Side-chain swaps in a minibinder for KH homology domain-containing protein 1-like

The target was KH homology domain-containing protein 1-like, from placental mammals.

Target sequence: MDIDGFNENAWWTLPENFDVPLVTFIDEAQEEHIFGHEDVYLRSIELHSNTLIQLERWFTASGQTRVTVVGPLRAKRWLMDMIRSVGSQQAYHQARGEKMLHRVQNQPLTKADLDNSFSMLAYIFGLILDMVFGF

Starting minibinder: SSPVNYLYFGFLLTLKNKGLKASRSITFDKAQEVVSKYDTTEDKLLVLYDWLDDELTKMAKTASPEDKKKIKEVQKELKKGKKELKEEIKKQ

All structures and effects on binding described here were predicted by computer rather than measured.

The first variant combined N5D and Y8T in the binder's first helix, and predicted affinity decreased sharply. In the starting design, binder Asn5 lay against target Phe18 and hydrogen-bonded to its backbone, while binder Tyr8 hydrogen-bonded to target Gln54. The variant could not be placed reliably on the target. Aspartate lacks the hydrogen-bond donor of asparagine, and threonine has far less reach than tyrosine, so either swap could have been responsible. Neither was kept.

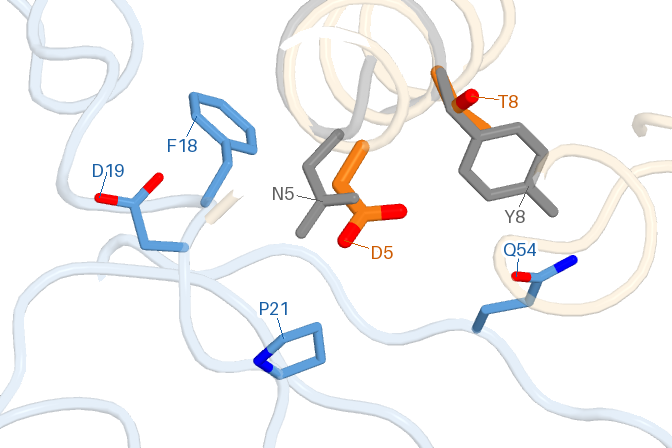
N5D and Y8T laid onto the earlier pose near target Phe18, Asp19, Pro21 and Gln54, with old side chains gray, new ones orange and target residues blue. Throughout, dashed lines are the polar contacts of just the one model drawn; some don't hold up in repeat predictions, and the text doesn't count them.

The loop swaps S2N and R24P left predicted affinity about the same. Binder Ser2 had bonded to target Asp19 through its own backbone, and Asn2 did likewise, as suits a contact that does not use the side chain. Pro24 gave up the hydrogen bond from binder Arg24 to the backbone of target Arg57, which suggested that this bond contributed little. The starting design remained the best design so far.

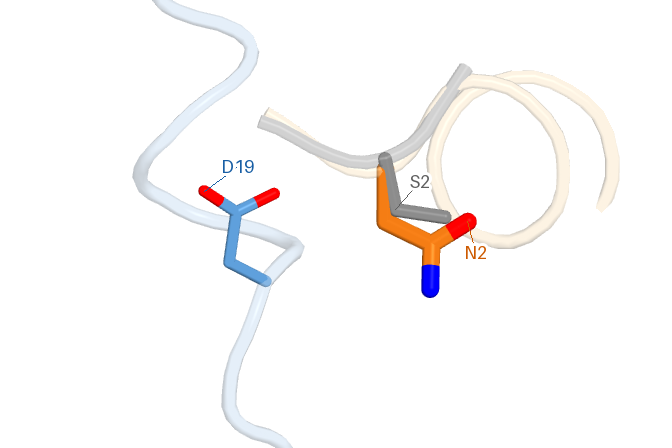
S2N beside target Asp19.

With K16F, the design was expected to be a much weaker binder. Lys16, in the binder's first helix, had rested against target Glu46 and Leu52, formed a salt bridge with that glutamate and hydrogen-bonded to the backbone of target Ile53. Lysine suits such a mixed site because it carries a charged donor at the end of a hydrocarbon chain. Phenylalanine offers only the hydrophobic part, probably the reason no dependable pose emerged.

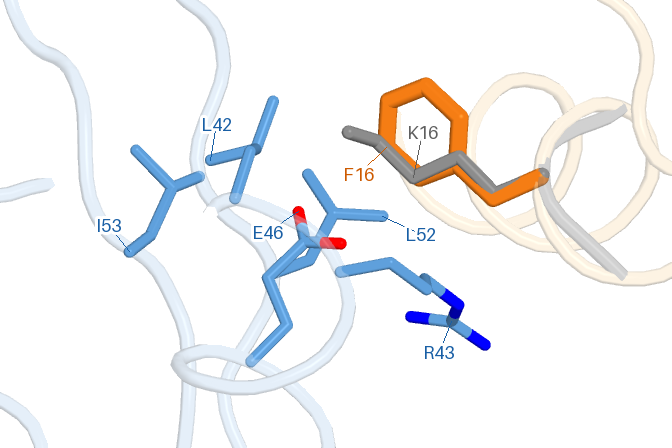
K16F laid onto the earlier pose among target Leu42, Arg43, Glu46, Leu52 and Ile53.

Predicted affinity decreased with K21Y. Lys21 sat in a binder loop and had no consistent contact with the target, yet the tyrosine variant had no well-defined binding mode. The contacts did not explain this result, and the lysine stayed.

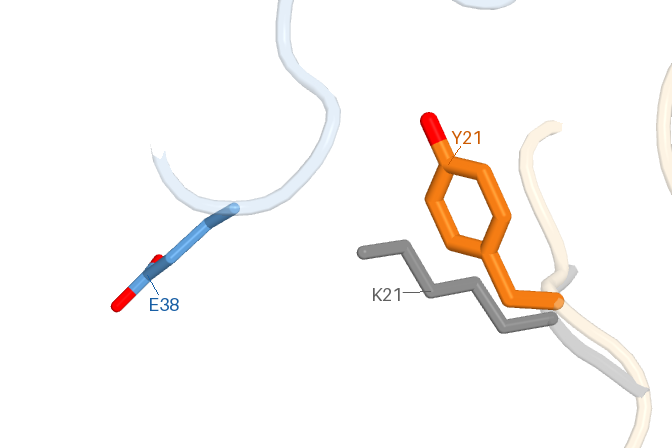
K21Y with target Glu38.

The next variant paired Y6N with T14V, both in the first helix, and predicted affinity increased. Binder Tyr6 had leaned on target Pro15 and Phe18 and hydrogen-bonded to the backbone of target Trp12. The smaller Asn6 lost that bond but still touched the same proline and phenylalanine. At binder position 14, neither threonine nor valine made a lasting target contact at this stage. A compact residue at position 6 may have fitted more easily, or replacing a hydroxyl with a methyl at position 14 may have suited its surroundings, but the two effects could not be separated. Both swaps were carried forward in the best design so far.

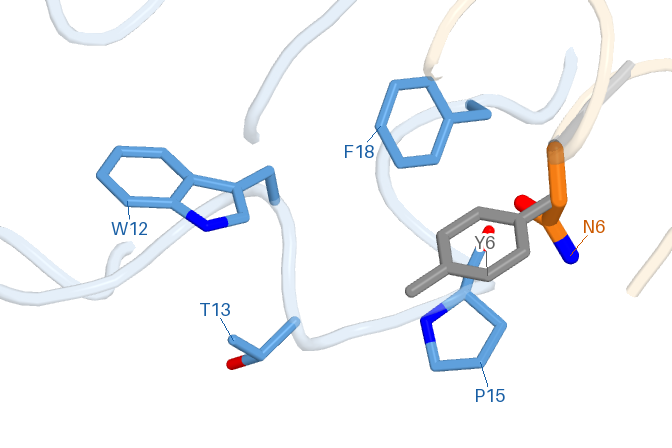
Y6N near target Trp12, Thr13, Pro15 and Phe18.

On that background, N5E caused a large decrease in predicted affinity. Binder Asn5 had still been nestled against target Phe18 and bonded to its backbone, whereas the glutamate variant yielded no trustworthy complex. Glutamate is longer, cannot donate a side-chain hydrogen bond and brings negative charge to a target segment that includes Asp19. Any of these might have counted against it.

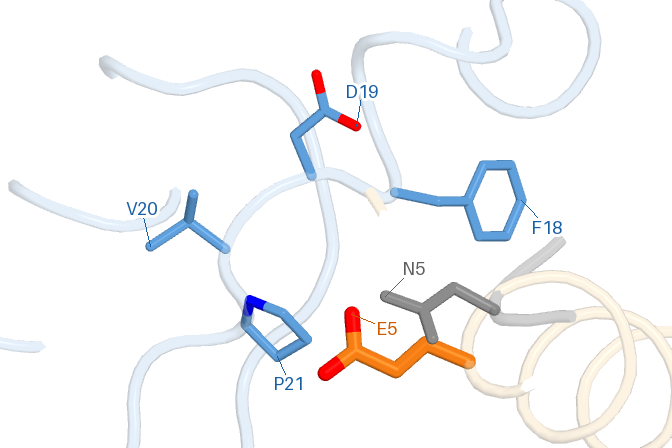
N5E beside target Phe18, Asp19, Val20 and Pro21.

The swap N5Q was also expected to give a far weaker binder. Glutamine retains the neutral amide of asparagine and adds just one methylene, yet the binder again had no reliable placement. Charge alone therefore could not account for the results at position 5. More likely, the contact with target Phe18 needed an amide held at the short reach of asparagine.

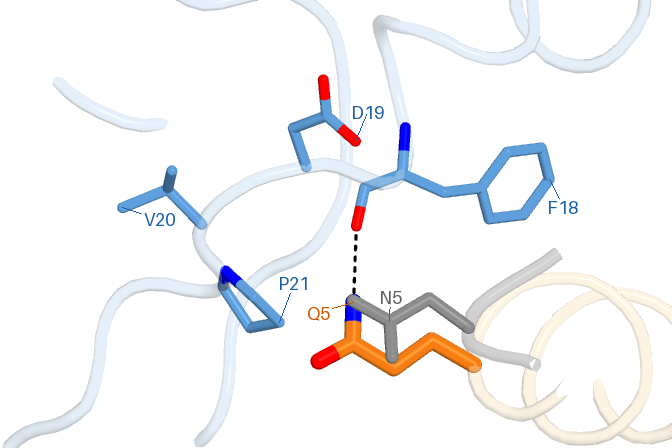
N5Q with target residues Phe18 through Pro21.

Together, L12F in the first helix and I26D in the following loop decreased predicted affinity. Binder Leu12 had fitted against target Leu52 and Gln54, but Phe12 only grazed the glutamine. The backbone of binder Ile26 had hydrogen-bonded to that same glutamine, whereas Asp26 merely brushed target Glu56, another acidic residue. The binder shifted, losing the bond from its Arg24 to target Arg57, while its Ser1 gained a backbone bond to target Asp19 and its Pro3 met target Met131 and Val132. These gains apparently did not repay the losses along the target's strand. The cost could not be assigned to one swap, and both were dropped.

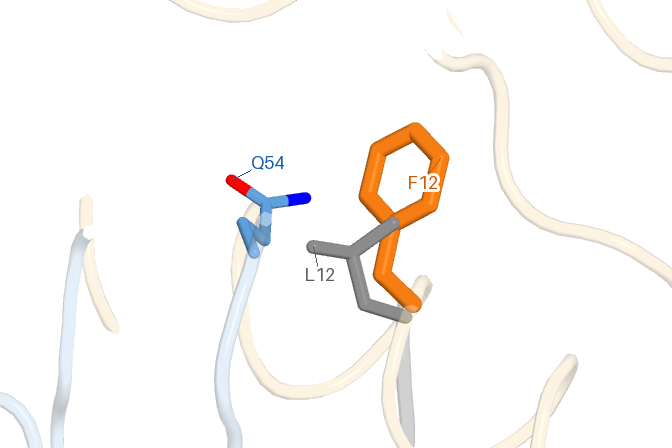
L12F near target Gln54, with the old binder laid onto the new pose.

Y8H lowered predicted affinity steeply. Binder Tyr8 had hydrogen-bonded to target Gln54, and with histidine the position of the whole binder became uncertain. Histidine is also aromatic and able to form hydrogen bonds, but its polar atoms lie closer to the backbone. The long reach of the tyrosine hydroxyl may thus have mattered, a reading consistent with the earlier variant containing Y8T.

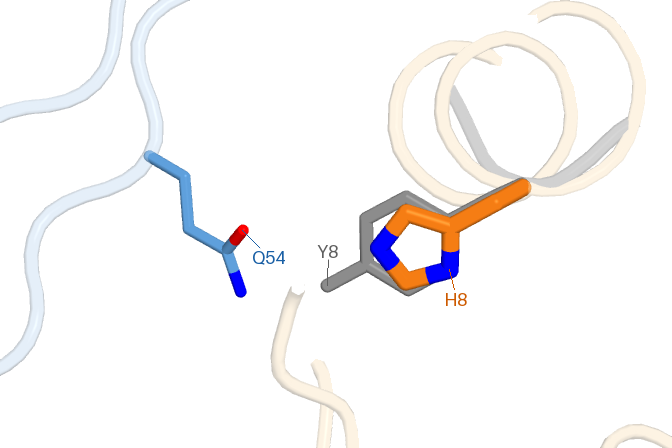
Y8H laid onto the earlier pose beside target Gln54.

The N6D variant was predicted to bind much more weakly. Binder Asn6 had sat against target Pro15 and Phe18, whereas Asp6 put a negative charge close to target Asp19. The neighboring binder residue Asn5 also lost its packing against target Phe18. Because aspartate and asparagine have nearly the same shape, charge repulsion and the missing amide donor were more plausible causes than size.

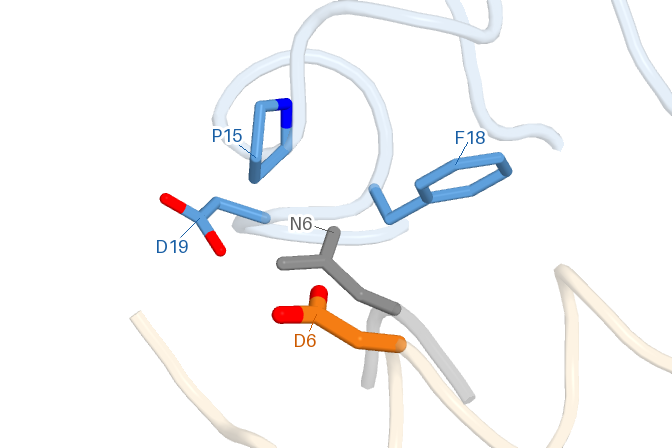
N6D near target Pro15, Phe18 and Asp19.

With K18L, at the far end of the first helix, the design was expected to be a stronger binder. Binder Lys18 had made no persistent contact, but Leu18 settled against Ser117 and Phe118 on a target helix. The pose shifted as well, so that binder Ser1 hydrogen-bonded to the backbone of target Glu16 and binder Pro3 lay against target Met131 and Val132. Leucine probably helped by covering nonpolar surface that a charged side chain suited poorly, although the new contacts at the other end of the helix may have contributed. This variant became the best design so far.

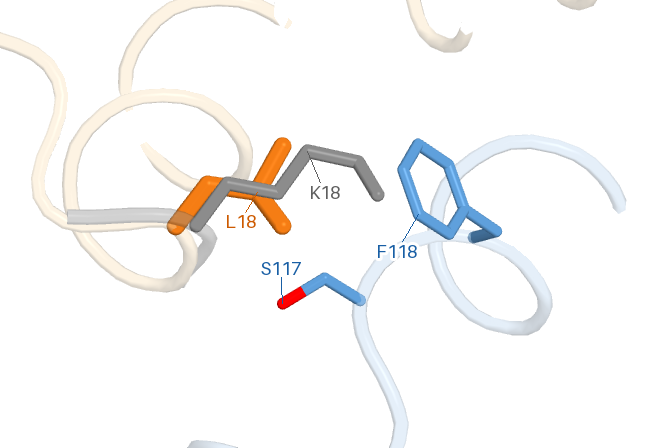
K18L with target Ser117 and Phe118, the old binder laid onto the new pose.

G81W, in the binder's fourth helix, brought a large fall in predicted affinity. Binder Gly81 had been in marginal contact with target Phe125, and the tryptophan variant produced no convincing arrangement of the two proteins. Although this face of the target is hydrophobic, there was probably too little room for so large a ring system where glycine had let the helices approach.

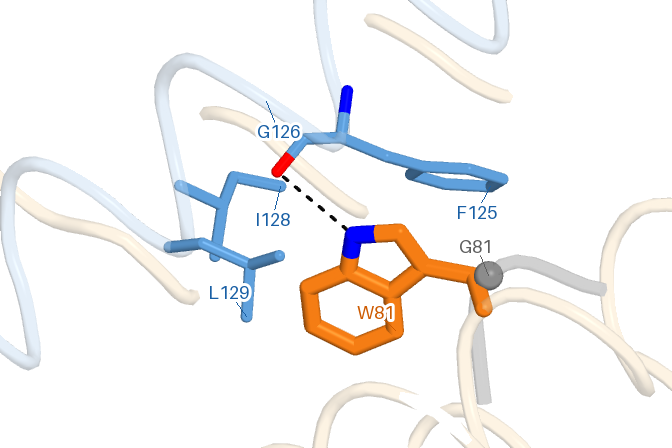
G81W near target Phe125, Gly126, Ile128 and Leu129.

Predicted affinity decreased greatly with F9I. From the middle of the first helix, binder Phe9 had spanned target Phe18, Pro21, Leu52, Thr68 and Val70. Of these, isoleucine reached only Phe18 and Leu52. Binder Asn5 lost both its hydrogen bond and its packing with target Phe18, binder Ser1 traded its bond to target Glu16 for one to Asp19, and binder Asp29 came near the like-charged target Glu56. The broad aromatic ring seemed both to fill a largely nonpolar pocket and to hold nearby contacts in register, which a smaller, branched side chain could not do.

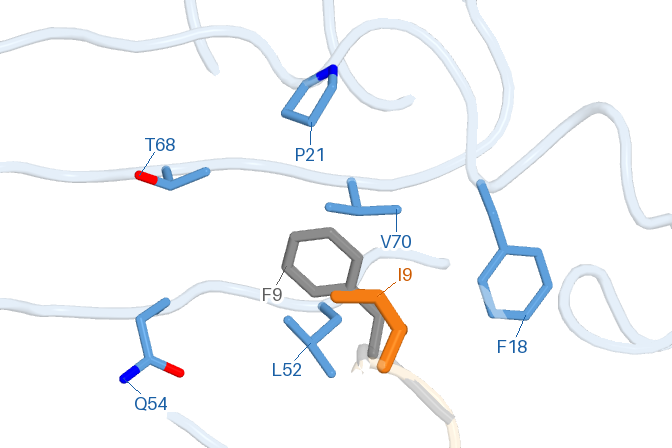
F9I among target Phe18, Pro21, Leu52, Gln54, Thr68 and Val70.

A much weaker binder was predicted for L7R. Leu7, in the binder's first helix, had lain against target Phe125 and Ile128, while Arg7 found no stable partner. The binder moved, separating its Ser1 from target Glu16 and its Pro3 from target Met131 and Val132. Burying a charge against such nonpolar residues is costly, which likely explained the loss.

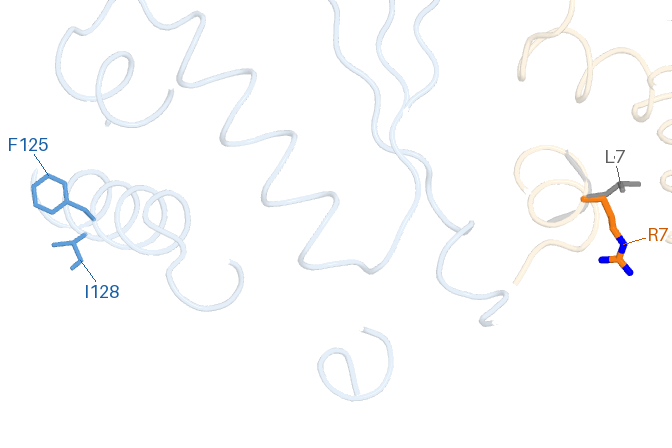
L7R beside target Phe125 and Ile128.

At the same position, L7M increased predicted affinity. Binder Met7 retained leucine's contact with target Ile128 but not the one with target Phe125, so the contacts alone did not explain the gain. The unbranched, flexible methionine may have adapted more comfortably to the space while keeping it hydrophobic. The swap joined Y6N, T14V and K18L in the best design so far.

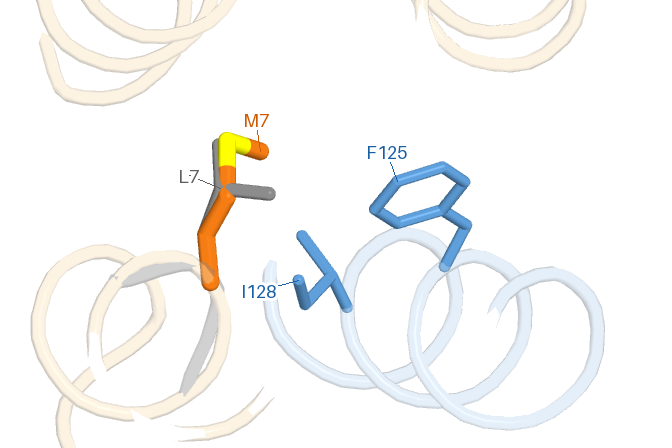
L7M beside target Phe125 and Ile128.

The N6F variant showed a large decrease in predicted affinity. By this point, binder Asn6 hydrogen-bonded to the backbone of target Pro15 and touched target Pro15, Phe18, Ile128 and Met131. Phe6 kept that packing and extended it to target Ile124 and Leu127, but it could not form the hydrogen bond. Binder Ser1 also lost its bond to target Glu16, and binder Phe9 parted from target Leu52. The added hydrophobic contact apparently did not compensate for these losses.

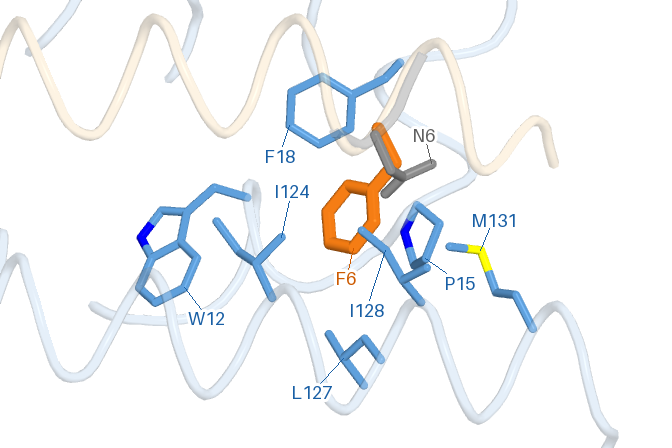
N6F among target Trp12, Pro15, Phe18, Ile124, Leu127, Ile128 and Met131.

With N6M, too, the design was expected to be a far weaker binder. Binder Met6 touched target Thr13, Pro15, Phe18, Ile124 and Leu127, but lacked asparagine's hydrogen bond and its contacts with target Ile128 and Met131. Binder Ser1 came away from target Pro15 and Glu16, and binder Ser2 now bonded to target Asp19 through its side chain instead of its backbone. Taken together, the variants suggested that position 6 favored a neutral hydrogen-bond donor. Asparagine and the original tyrosine could each donate to the target's backbone, whereas aspartate, phenylalanine and methionine could not.

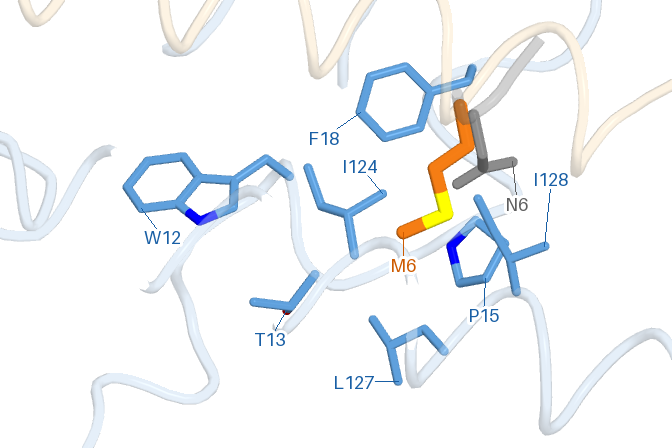
N6M among target Trp12, Thr13, Pro15, Phe18, Ile124, Leu127 and Ile128.

L13F, in the first helix, sharply decreased predicted affinity. Binder Phe13 met the same target residues as Leu13 had, namely Trp11, Trp12, Leu52 and Met120. The difference appeared two helical turns away, where binder Asn5 lost its hydrogen bond and packing with target Phe18. The larger ring may have wedged the helix slightly out of place without gaining any new partner.

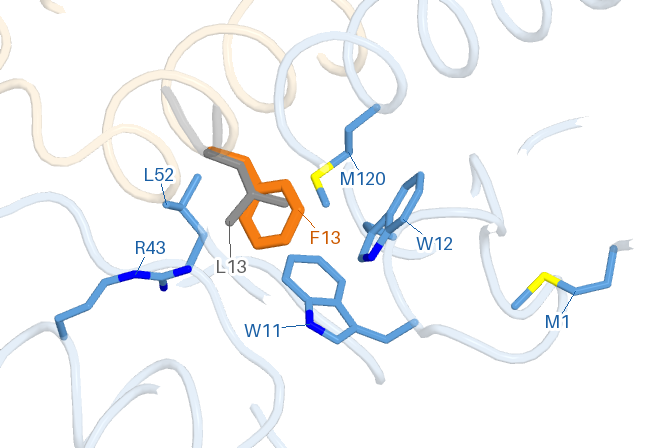
L13F near target Trp11, Trp12, Arg43, Leu52 and Met120.

The best design overall carried Y6N, L7M, T14V and K18L. It was expected to be a far stronger binder than the starting design, and its interface was predicted with confidence.

Final minibinder: SSPVNNMYFGFLLVLKNLGLKASRSITFDKAQEVVSKYDTTEDKLLVLYDWLDDELTKMAKTASPEDKKKIKEVQKELKKGKKELKEEIKKQ

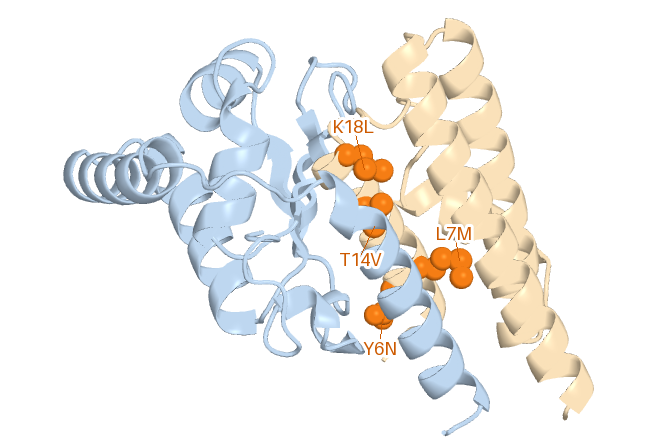
The whole final complex, with the target pale blue, the binder pale orange and the side chains that differ from the start as orange spheres.

The predictions favored a binder whose first helix carried closely fitted hydrophobic side chains. Binder Phe9 suited the pocket bounded by target Phe18, Pro21, Leu52, Thr68 and Val70, and binder Leu13 suited the site beside target Trp11 and Trp12. Facing the target's helical stretch from Ser117 to Ile128, methionine was preferred at binder position 7 and leucine at 18. Binder Val14 also ended up against target Ser117, Met120 and Leu121, though it was never tested alone. The binder's third and fourth helices covered more of this nonpolar surface through residues such as Leu45, Tyr49, Leu78 and Leu85, whose individual importance went untested.

Around this core, the predictions favored polar groups of particular length and charge: asparagine at binder positions 5 and 6 for the backbone of target Phe18 and Pro15, tyrosine at 8 for target Gln54, and lysine at 16 for target Glu46 and Ile53. They disfavored acidic residues at binder positions 5 and 6, arginine at 7, a smaller side chain at 9 and bulky rings at 13 or 81. They also disfavored trading the hydrogen bonds at binder positions 6 and 16 for hydrophobic bulk, even where the new side chain touched more of the target.